Client: How does a small helical binder grip a surface where greasy methionines and a tyrosine lie among charged side chains? My target is hemerythrin from Ignavibacteriota, possibly just one domain of it.

Target: MEESMALINWEEKFQVNLNLIDNQHKKLVAILNRLHESMSKGKGGEVLESVIKDLITYTKTHFADEEKLMIENKYSQYDSHFIEHSNFITKVEQVYNDLSAGKIGLSMELMYFLKNWLLNHIMVVDKKFGDFMQTKSCA

Starting minibinder: MSRPDRVFYREARKGKRKLRRLARRLRRLAGGDRARRRDVEQHLGKVEYKYFQQALAAAERAQ

A model of the two together, with the target as the first chain:
């Protein structure tokens, strides 16, 4: 009998209504659910480290695509959005380095931080950009 | 910090204290046996996950 549930189940309210970005958000959710599943199985640090590395790698791709779209469309809040992206990357790269050095393991606090950060990024930070893009399309 | 966040971390601290006590006991009983040690560490990870679920549920109730 399956014991664990997905950490984040995709909901329509998560959509920012840009196909590329929505698909990338779904992939980020899937990676985080994989991390959660590894935690539920008590998996060792090597598996957790590889999933965290996948998260960082894909997040950088996602941020680069967003930033390119923002520049191309002259998004007025580009500077603040770029700073938010940079701060997250700095935080998760430090986590990865600490995991690799054996200083920390995957913890309840880290899992909760990643969940809340991703949902805030999708529903608040990227939603603003999605709304901007919808207004531009109508104008 | 939001109220759900404060509730989560409070409950997580409680679970971590319980986990540390259990870990000390089980690691001592496993001693230097590599296979028993591996099984103990995986079990401790699953116990932490159960505490995570409890803390998360408490935070969701506090929303």
């Amino acid at each position: 009998m399956e014991e664990s549930m997905a950490l984040i189940n995709w909901e329509e309210k998560f959509q920012v209504n840009l196909n590329l970005i929505d698909n990338q958000h779904k992939k980020l959710v899937a990676i985080l659910n994989r991390l959660h599943e590894s935690m539920s199985k008590g998996k060792g640090g090597e598996v957790l480290e590889s999933v965290i590395k996948d998260l960082i790698t894909y997040t950088k791709t996602h941020f680069a695509d967003e930033e390119k779209l923002m520049i191309e469309n002259k998004y007025s809040q580009y500077d603040s959005h770029f700073i938010e992206h940079s701060n997250f990357i700095t935080k998760v790269e430090q986590v990865y380095n600490d995991l690799s050095a054996g200083k920390i393991g995957l913890s309840m606090e880290l899992m909760y931080f990643l969940k809340n950060w991703l949902l805030n990024h999708i529903m608040v930070v990227d939603k603003k950009f999605g709304d901007f893009m919808q207004t531009k399309s109508c104008a | 910090m939001s109220r759900p966040d404060r509730v989560f971390y409070r409950e997580a601290r409680k679970g971590k204290r319980k986990l540390r006590r259990l870990a000390r006991r089980l690691r001592r009983l496993a001693g230097g046996d590599r296979a028993r040690r591996r099984d103990v560490e995986q079990h401790l990870g699953k116990v932490e996950y159960k505490y995570f679920q409890q803390a998360l549920a408490a935070a969701e109730r506090a929303q």

Consultant: It has to cover nonpolar groups without stranding polar ones away from water. The binder's first helix faces the target's Met108, Glu109 and Tyr112, while its second also reaches the stretch from His36 to Gly42. All structures and binding effects here are model predictions, not experimental findings.

Client: What does Phe8→His do in the binder's first helix?

Consultant: It brings a large predicted loss. Phe8 lies against the target's Met108 and Tyr112, whereas the mutant cannot be placed reliably. A smaller, more polar ring probably suits those surfaces poorly.

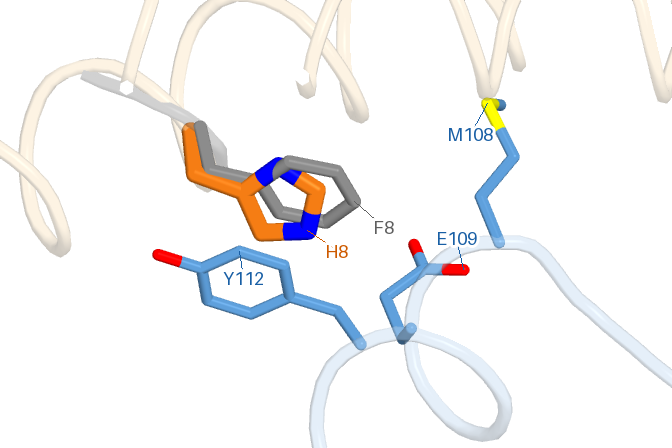
Phe8→His overlaid on the earlier pose, with the old side chain gray, the new one orange, and target Met108, Glu109 and Tyr112 blue. Dashes in these pictures mark polar contacts in a single prediction; only those that persist from model to model count as bonds in the text.

Client: And Glu48→Ala, in the second helix?

Consultant: That is predicted to be neutral, so the starting design stays. Glu48 touches the target's Met108 and hydrogen-bonds to its backbone, but sits near the like charge of Glu109. Alanine only grazes Met108, so lost contact and relieved repulsion may cancel.

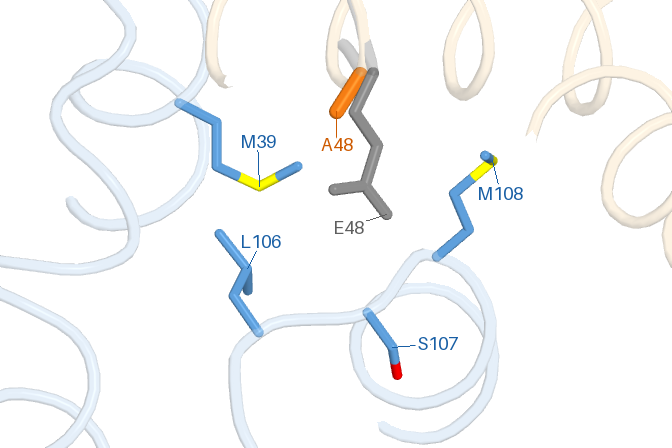
Glu48→Ala beside target Met39, Leu106, Ser107 and Met108.

Client: What about Pro4→Trp, near the binder's N-terminus?

Consultant: The change is computed to be unfavorable. Pro4 only brushes the target's Tyr112, and the mutant's placement is uncertain, so the contacts offer no explanation.

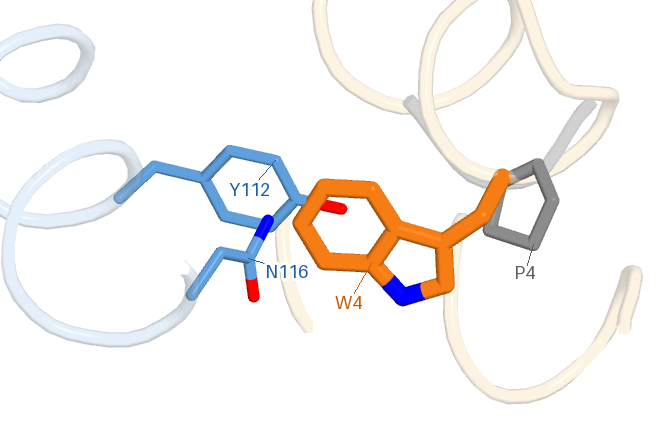
Pro4→Trp overlaid on the earlier pose, near target Tyr112 and Asn116.

Client: Suppose Glu48→Asp and Phe52→Ile come together?

Consultant: They are predicted to destabilize the complex greatly, leaving no dependable pose. Phe52 normally nestles among the target's Leu7, Met39, Met108, Met111 and Tyr112. Isoleucine may fill that space badly, and aspartate may miss Glu48's backbone bond, but this mutant cannot separate the effects.

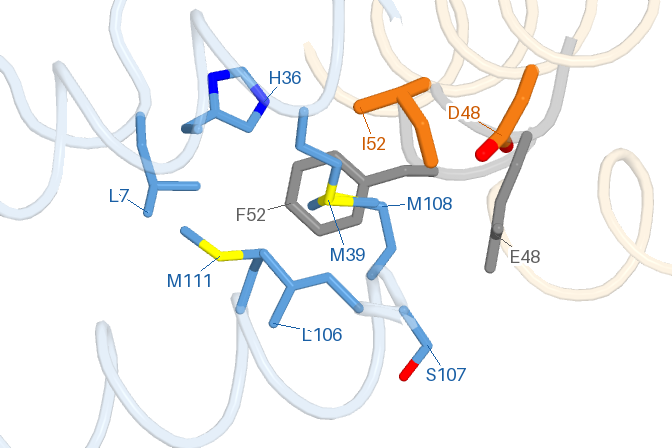
Glu48→Asp and Phe52→Ile amid target Leu7, His36, Met39, Met108 and Met111.

Client: How does Phe8→Arg fare?

Consultant: It is predicted to be strongly deleterious, with no trustworthy binding geometry. Although arginine might reach the target's Glu109, a flexible, charged chain seems a poor replacement for the ring covering Met108 and Tyr112.

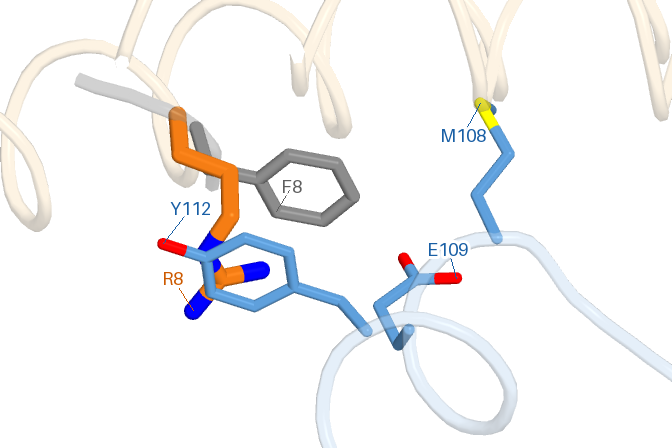
Phe8→Arg overlaid on the earlier pose, by target Met108, Glu109 and Tyr112.

Client: And Lys16→Gln, farther along the first helix?

Consultant: A predicted gain makes this the best design so far. Lysine's salt bridge to the target's Glu109 becomes a hydrogen bond, and glutamine also touches Met108. On the second helix, Phe52 and Gln53 engage the target's His36 as Tyr49 loses its hydrogen bond there, and Gln42 meets the target's Lys43. Glu48 loses both its backbone bond and its closeness to Glu109. The benefit may come from this wider resettling.

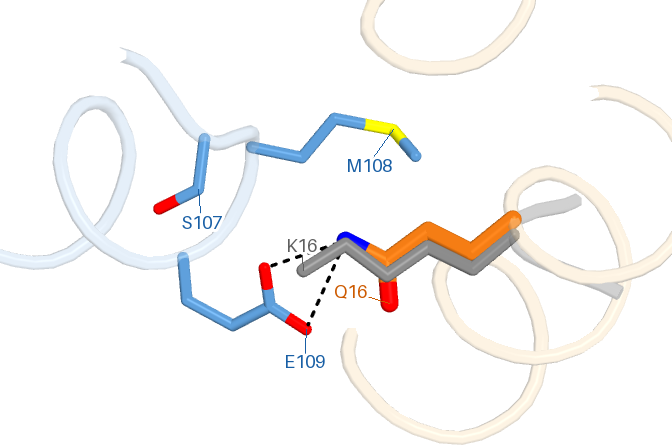
Lys16→Gln beside target Ser107, Met108 and Glu109.

Client: With Gln16 kept, what does Gly15→Ala do?

Consultant: It is predicted to stabilize the complex and is carried forward too. Glycine scarcely reaches the target's Met108, while alanine's methyl rests against it, and Gln16 gives up that contact. Alanine also favors helices, which may contribute.

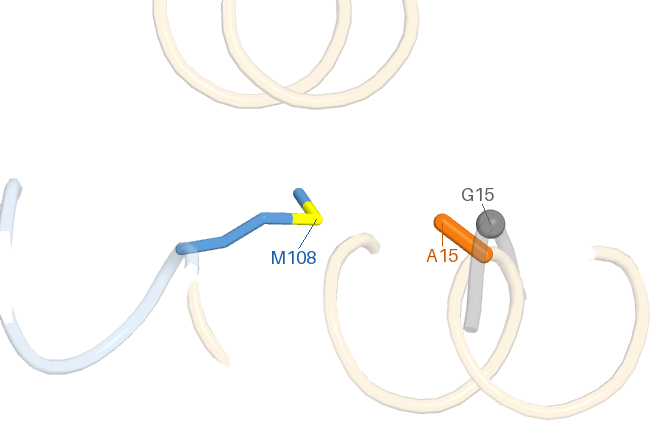
Gly15→Ala next to target Met108.

Client: What about Phe8→Gln on that design?

Consultant: The predicted loss is large, and the pose is unresolved. An amide prefers water or hydrogen-bond partners, so it probably cannot replace the ring against the target's Met108 and Tyr112.

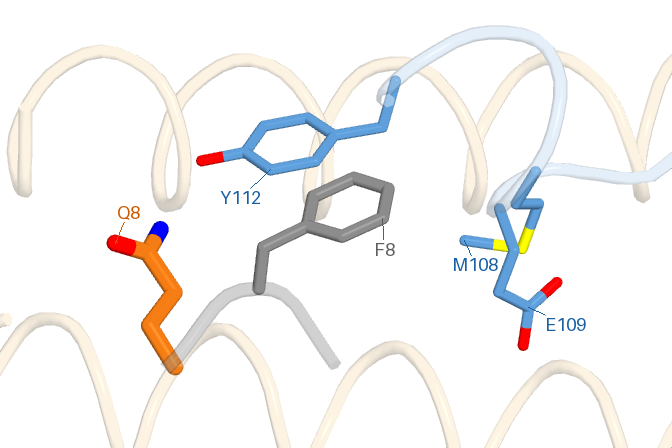
Phe8→Gln overlaid on the earlier pose, near target Met108, Glu109 and Tyr112.

Client: And Gln42→Lys, in the second helix?

Consultant: That is computed to be highly unfavorable. Gln42 hydrogen-bonds to the backbone of the target's Lys41 and lies against Gly42, while lysine hardly meets either. The target's His36 also loses Phe52 and Gln53, regaining its bond to Tyr49. The missing backbone bond and an added positive charge near the target's lysines are plausible causes.

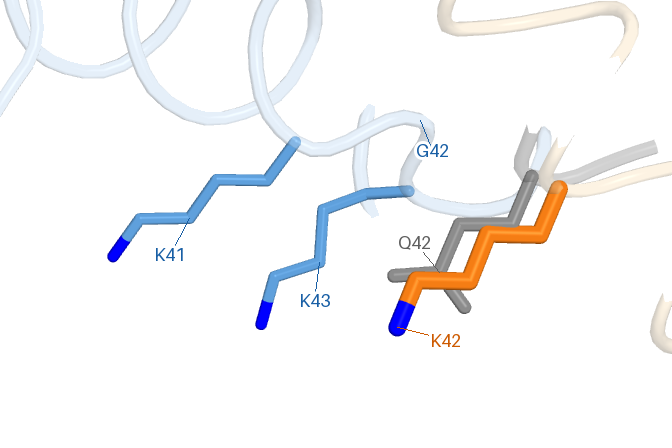
Gln42→Lys beside target Lys41, Gly42 and Lys43.

Client: What does Glu48→Asp do alone?

Consultant: It is predicted to be strongly deleterious. In the best design so far, Glu48 lies along the target's Met39 and Met108. Aspartate trades those contacts for a hydrogen bond to Ser107. Phe52 loses the target's His36 and Tyr112, and Tyr49 replaces Gln53 in bonding to His36. Since alanine was tolerated earlier, shortness alone is an unlikely cause; a charge held close to this greasy patch may be the trouble.

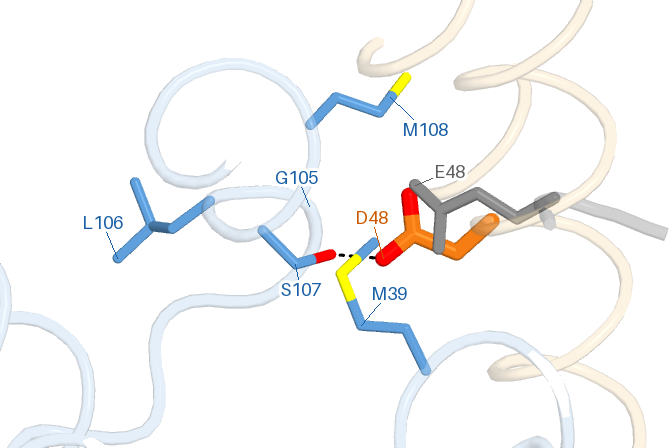
Glu48→Asp near target Met39, Leu106, Ser107 and Met108.

Client: How about Glu48→Arg with Tyr49→Ala?

Consultant: Together they give a large predicted loss and no reliable pose. Alanine removes a ring spanning the target's His36, Met39 and Ser40, while arginine brings a bulky positive group toward Met39 and Met108. Either could be responsible.

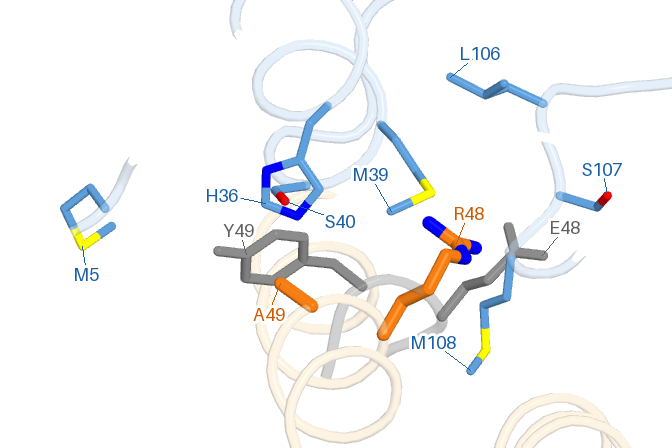
Glu48→Arg and Tyr49→Ala with target His36, Met39, Ser40 and Met108.

Client: And Phe8→Met with Tyr51→Phe?

Consultant: This pair is predicted to destabilize the complex severely, and its arrangement is uncertain. Both original rings touch the target's Met108 in the starting design. Methionine is nonpolar but lacks a flat face, which fits the pattern at position 8, though losing Tyr51's hydroxyl could also matter.

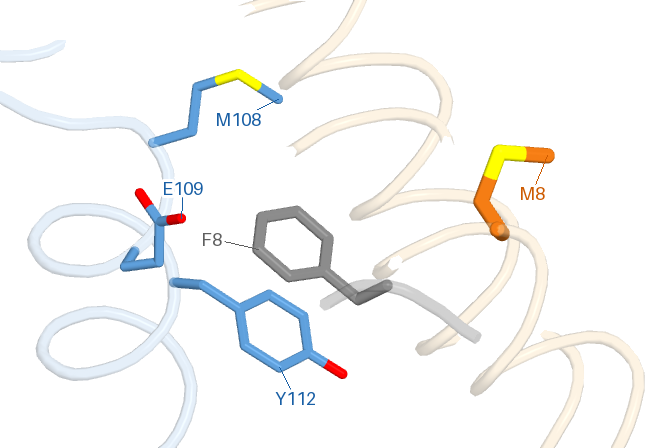
Phe8→Met overlaid on the earlier pose, by target Met108, Glu109 and Tyr112.

Client: What happens with Ala12→Asp, in the first helix?

Consultant: It is computed to be very unfavorable. Aspartate still touches the target's Met108, as alanine does, but puts a negative charge near Glu109, which loses contact with the binder's Tyr9. Glu48 regains its backbone bond to Met108, apparently too little to offset the likely repulsion.

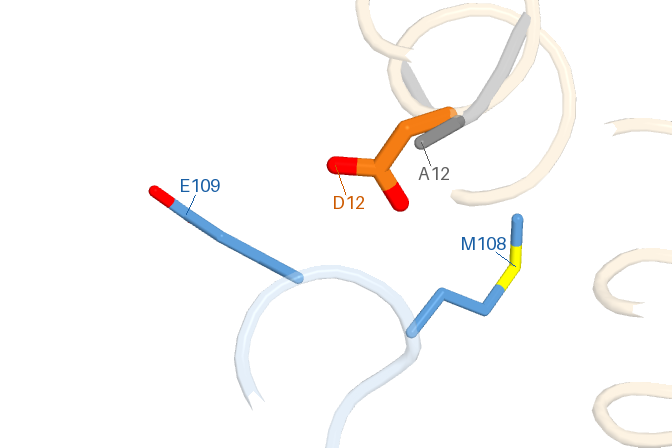
Ala12→Asp beside target Met108 and Glu109.

Client: And Ala12→Val together with Glu48→Phe?

Consultant: The pair is predicted to be beneficial, giving a new best design so far. Valine keeps alanine's contact with the target's Met108. Phenylalanine retains Met39 and Met108 and extends to Leu106 and Ser107, although Phe52 slips off Tyr112. Broader nonpolar coverage is a reasonable explanation, but neither change can be credited alone.

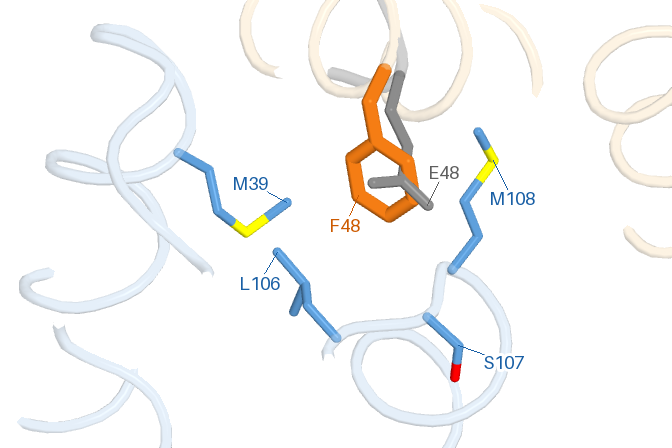
Glu48→Phe against target Met39, Leu106, Ser107 and Met108.

Client: Keeping both, what does Asp5→Leu do in the first helix?

Consultant: It gives a predicted loss. Leucine still touches the target's Tyr112 but cannot make aspartate's hydrogen bond to it. The binder's Ala59 gains contact with that tyrosine while Tyr9 loses it. This spot seems to prefer a polar partner.

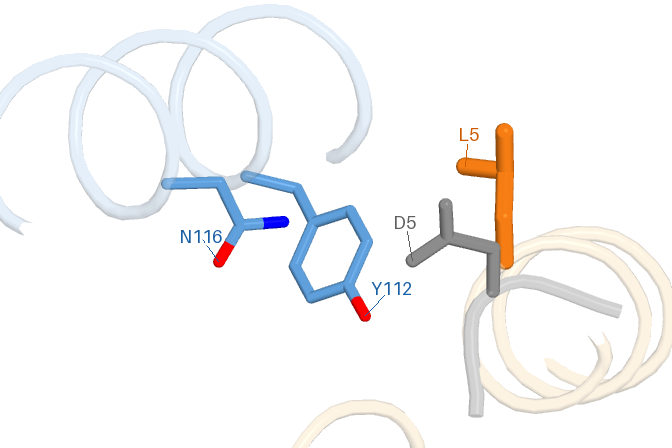
Asp5→Leu near target Tyr112 and Asn116.

Client: And Gly45→Thr, in the second helix?

Consultant: A large loss is predicted, with no credible placement. Gly45 just skims the target's Met39 and Gly42. A branched side chain may crowd that approach or weaken the helix.

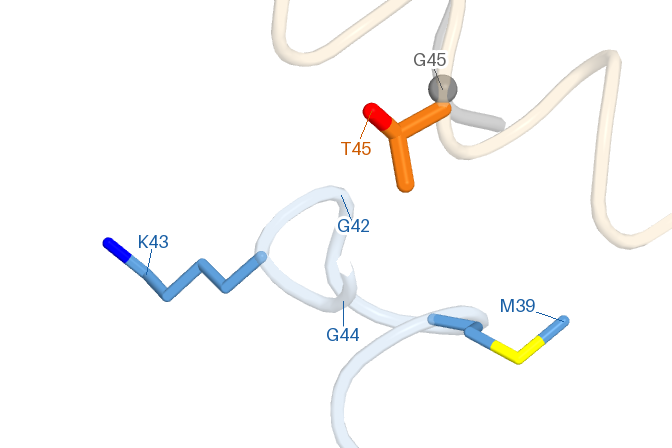
Gly45→Thr by target Met39, Gly42, Lys43 and Gly44.

Client: Which design comes out best overall?

Consultant: The one combining Ala12→Val, Gly15→Ala, Lys16→Gln and Glu48→Phe. It shows a large predicted gain over the start, and its interface is modelled with confidence.

Final design: MSRPDRVFYREVRKAQRKLRRLARRLRRLAGGDRARRRDVEQHLGKVFYKYFQQALAAAERAQ

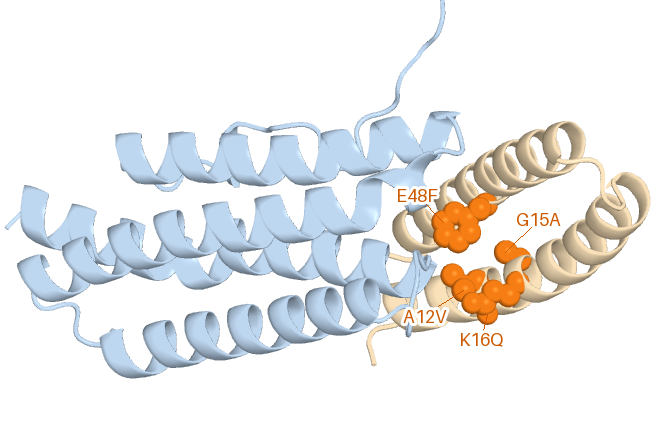
The final complex, with the target pale blue, the binder pale orange and the changed side chains as orange spheres.

Client: So what does this target want from a binder?

Consultant: The predictions favor a nonpolar center around the target's Met39 and Met108. On the binder, that means phenylalanine at 8, valine at 12 together with phenylalanine at 48, and alanine rather than glycine at 15. Tyr49 and Phe52 also carry the modelled interface, though neither is changed in isolation.

Around that center, they favor hydrogen bonds from binder to target: Asp5 to Tyr112, Gln16 to Glu109, Gln42 to the Lys41 backbone and, on contact evidence alone, Gln53 to His36. They argue against polar or charged replacements for Phe8, aspartate at 12 or 48, lysine at 42, leucine at 5, and the added bulk of tryptophan at 4 or threonine at 45.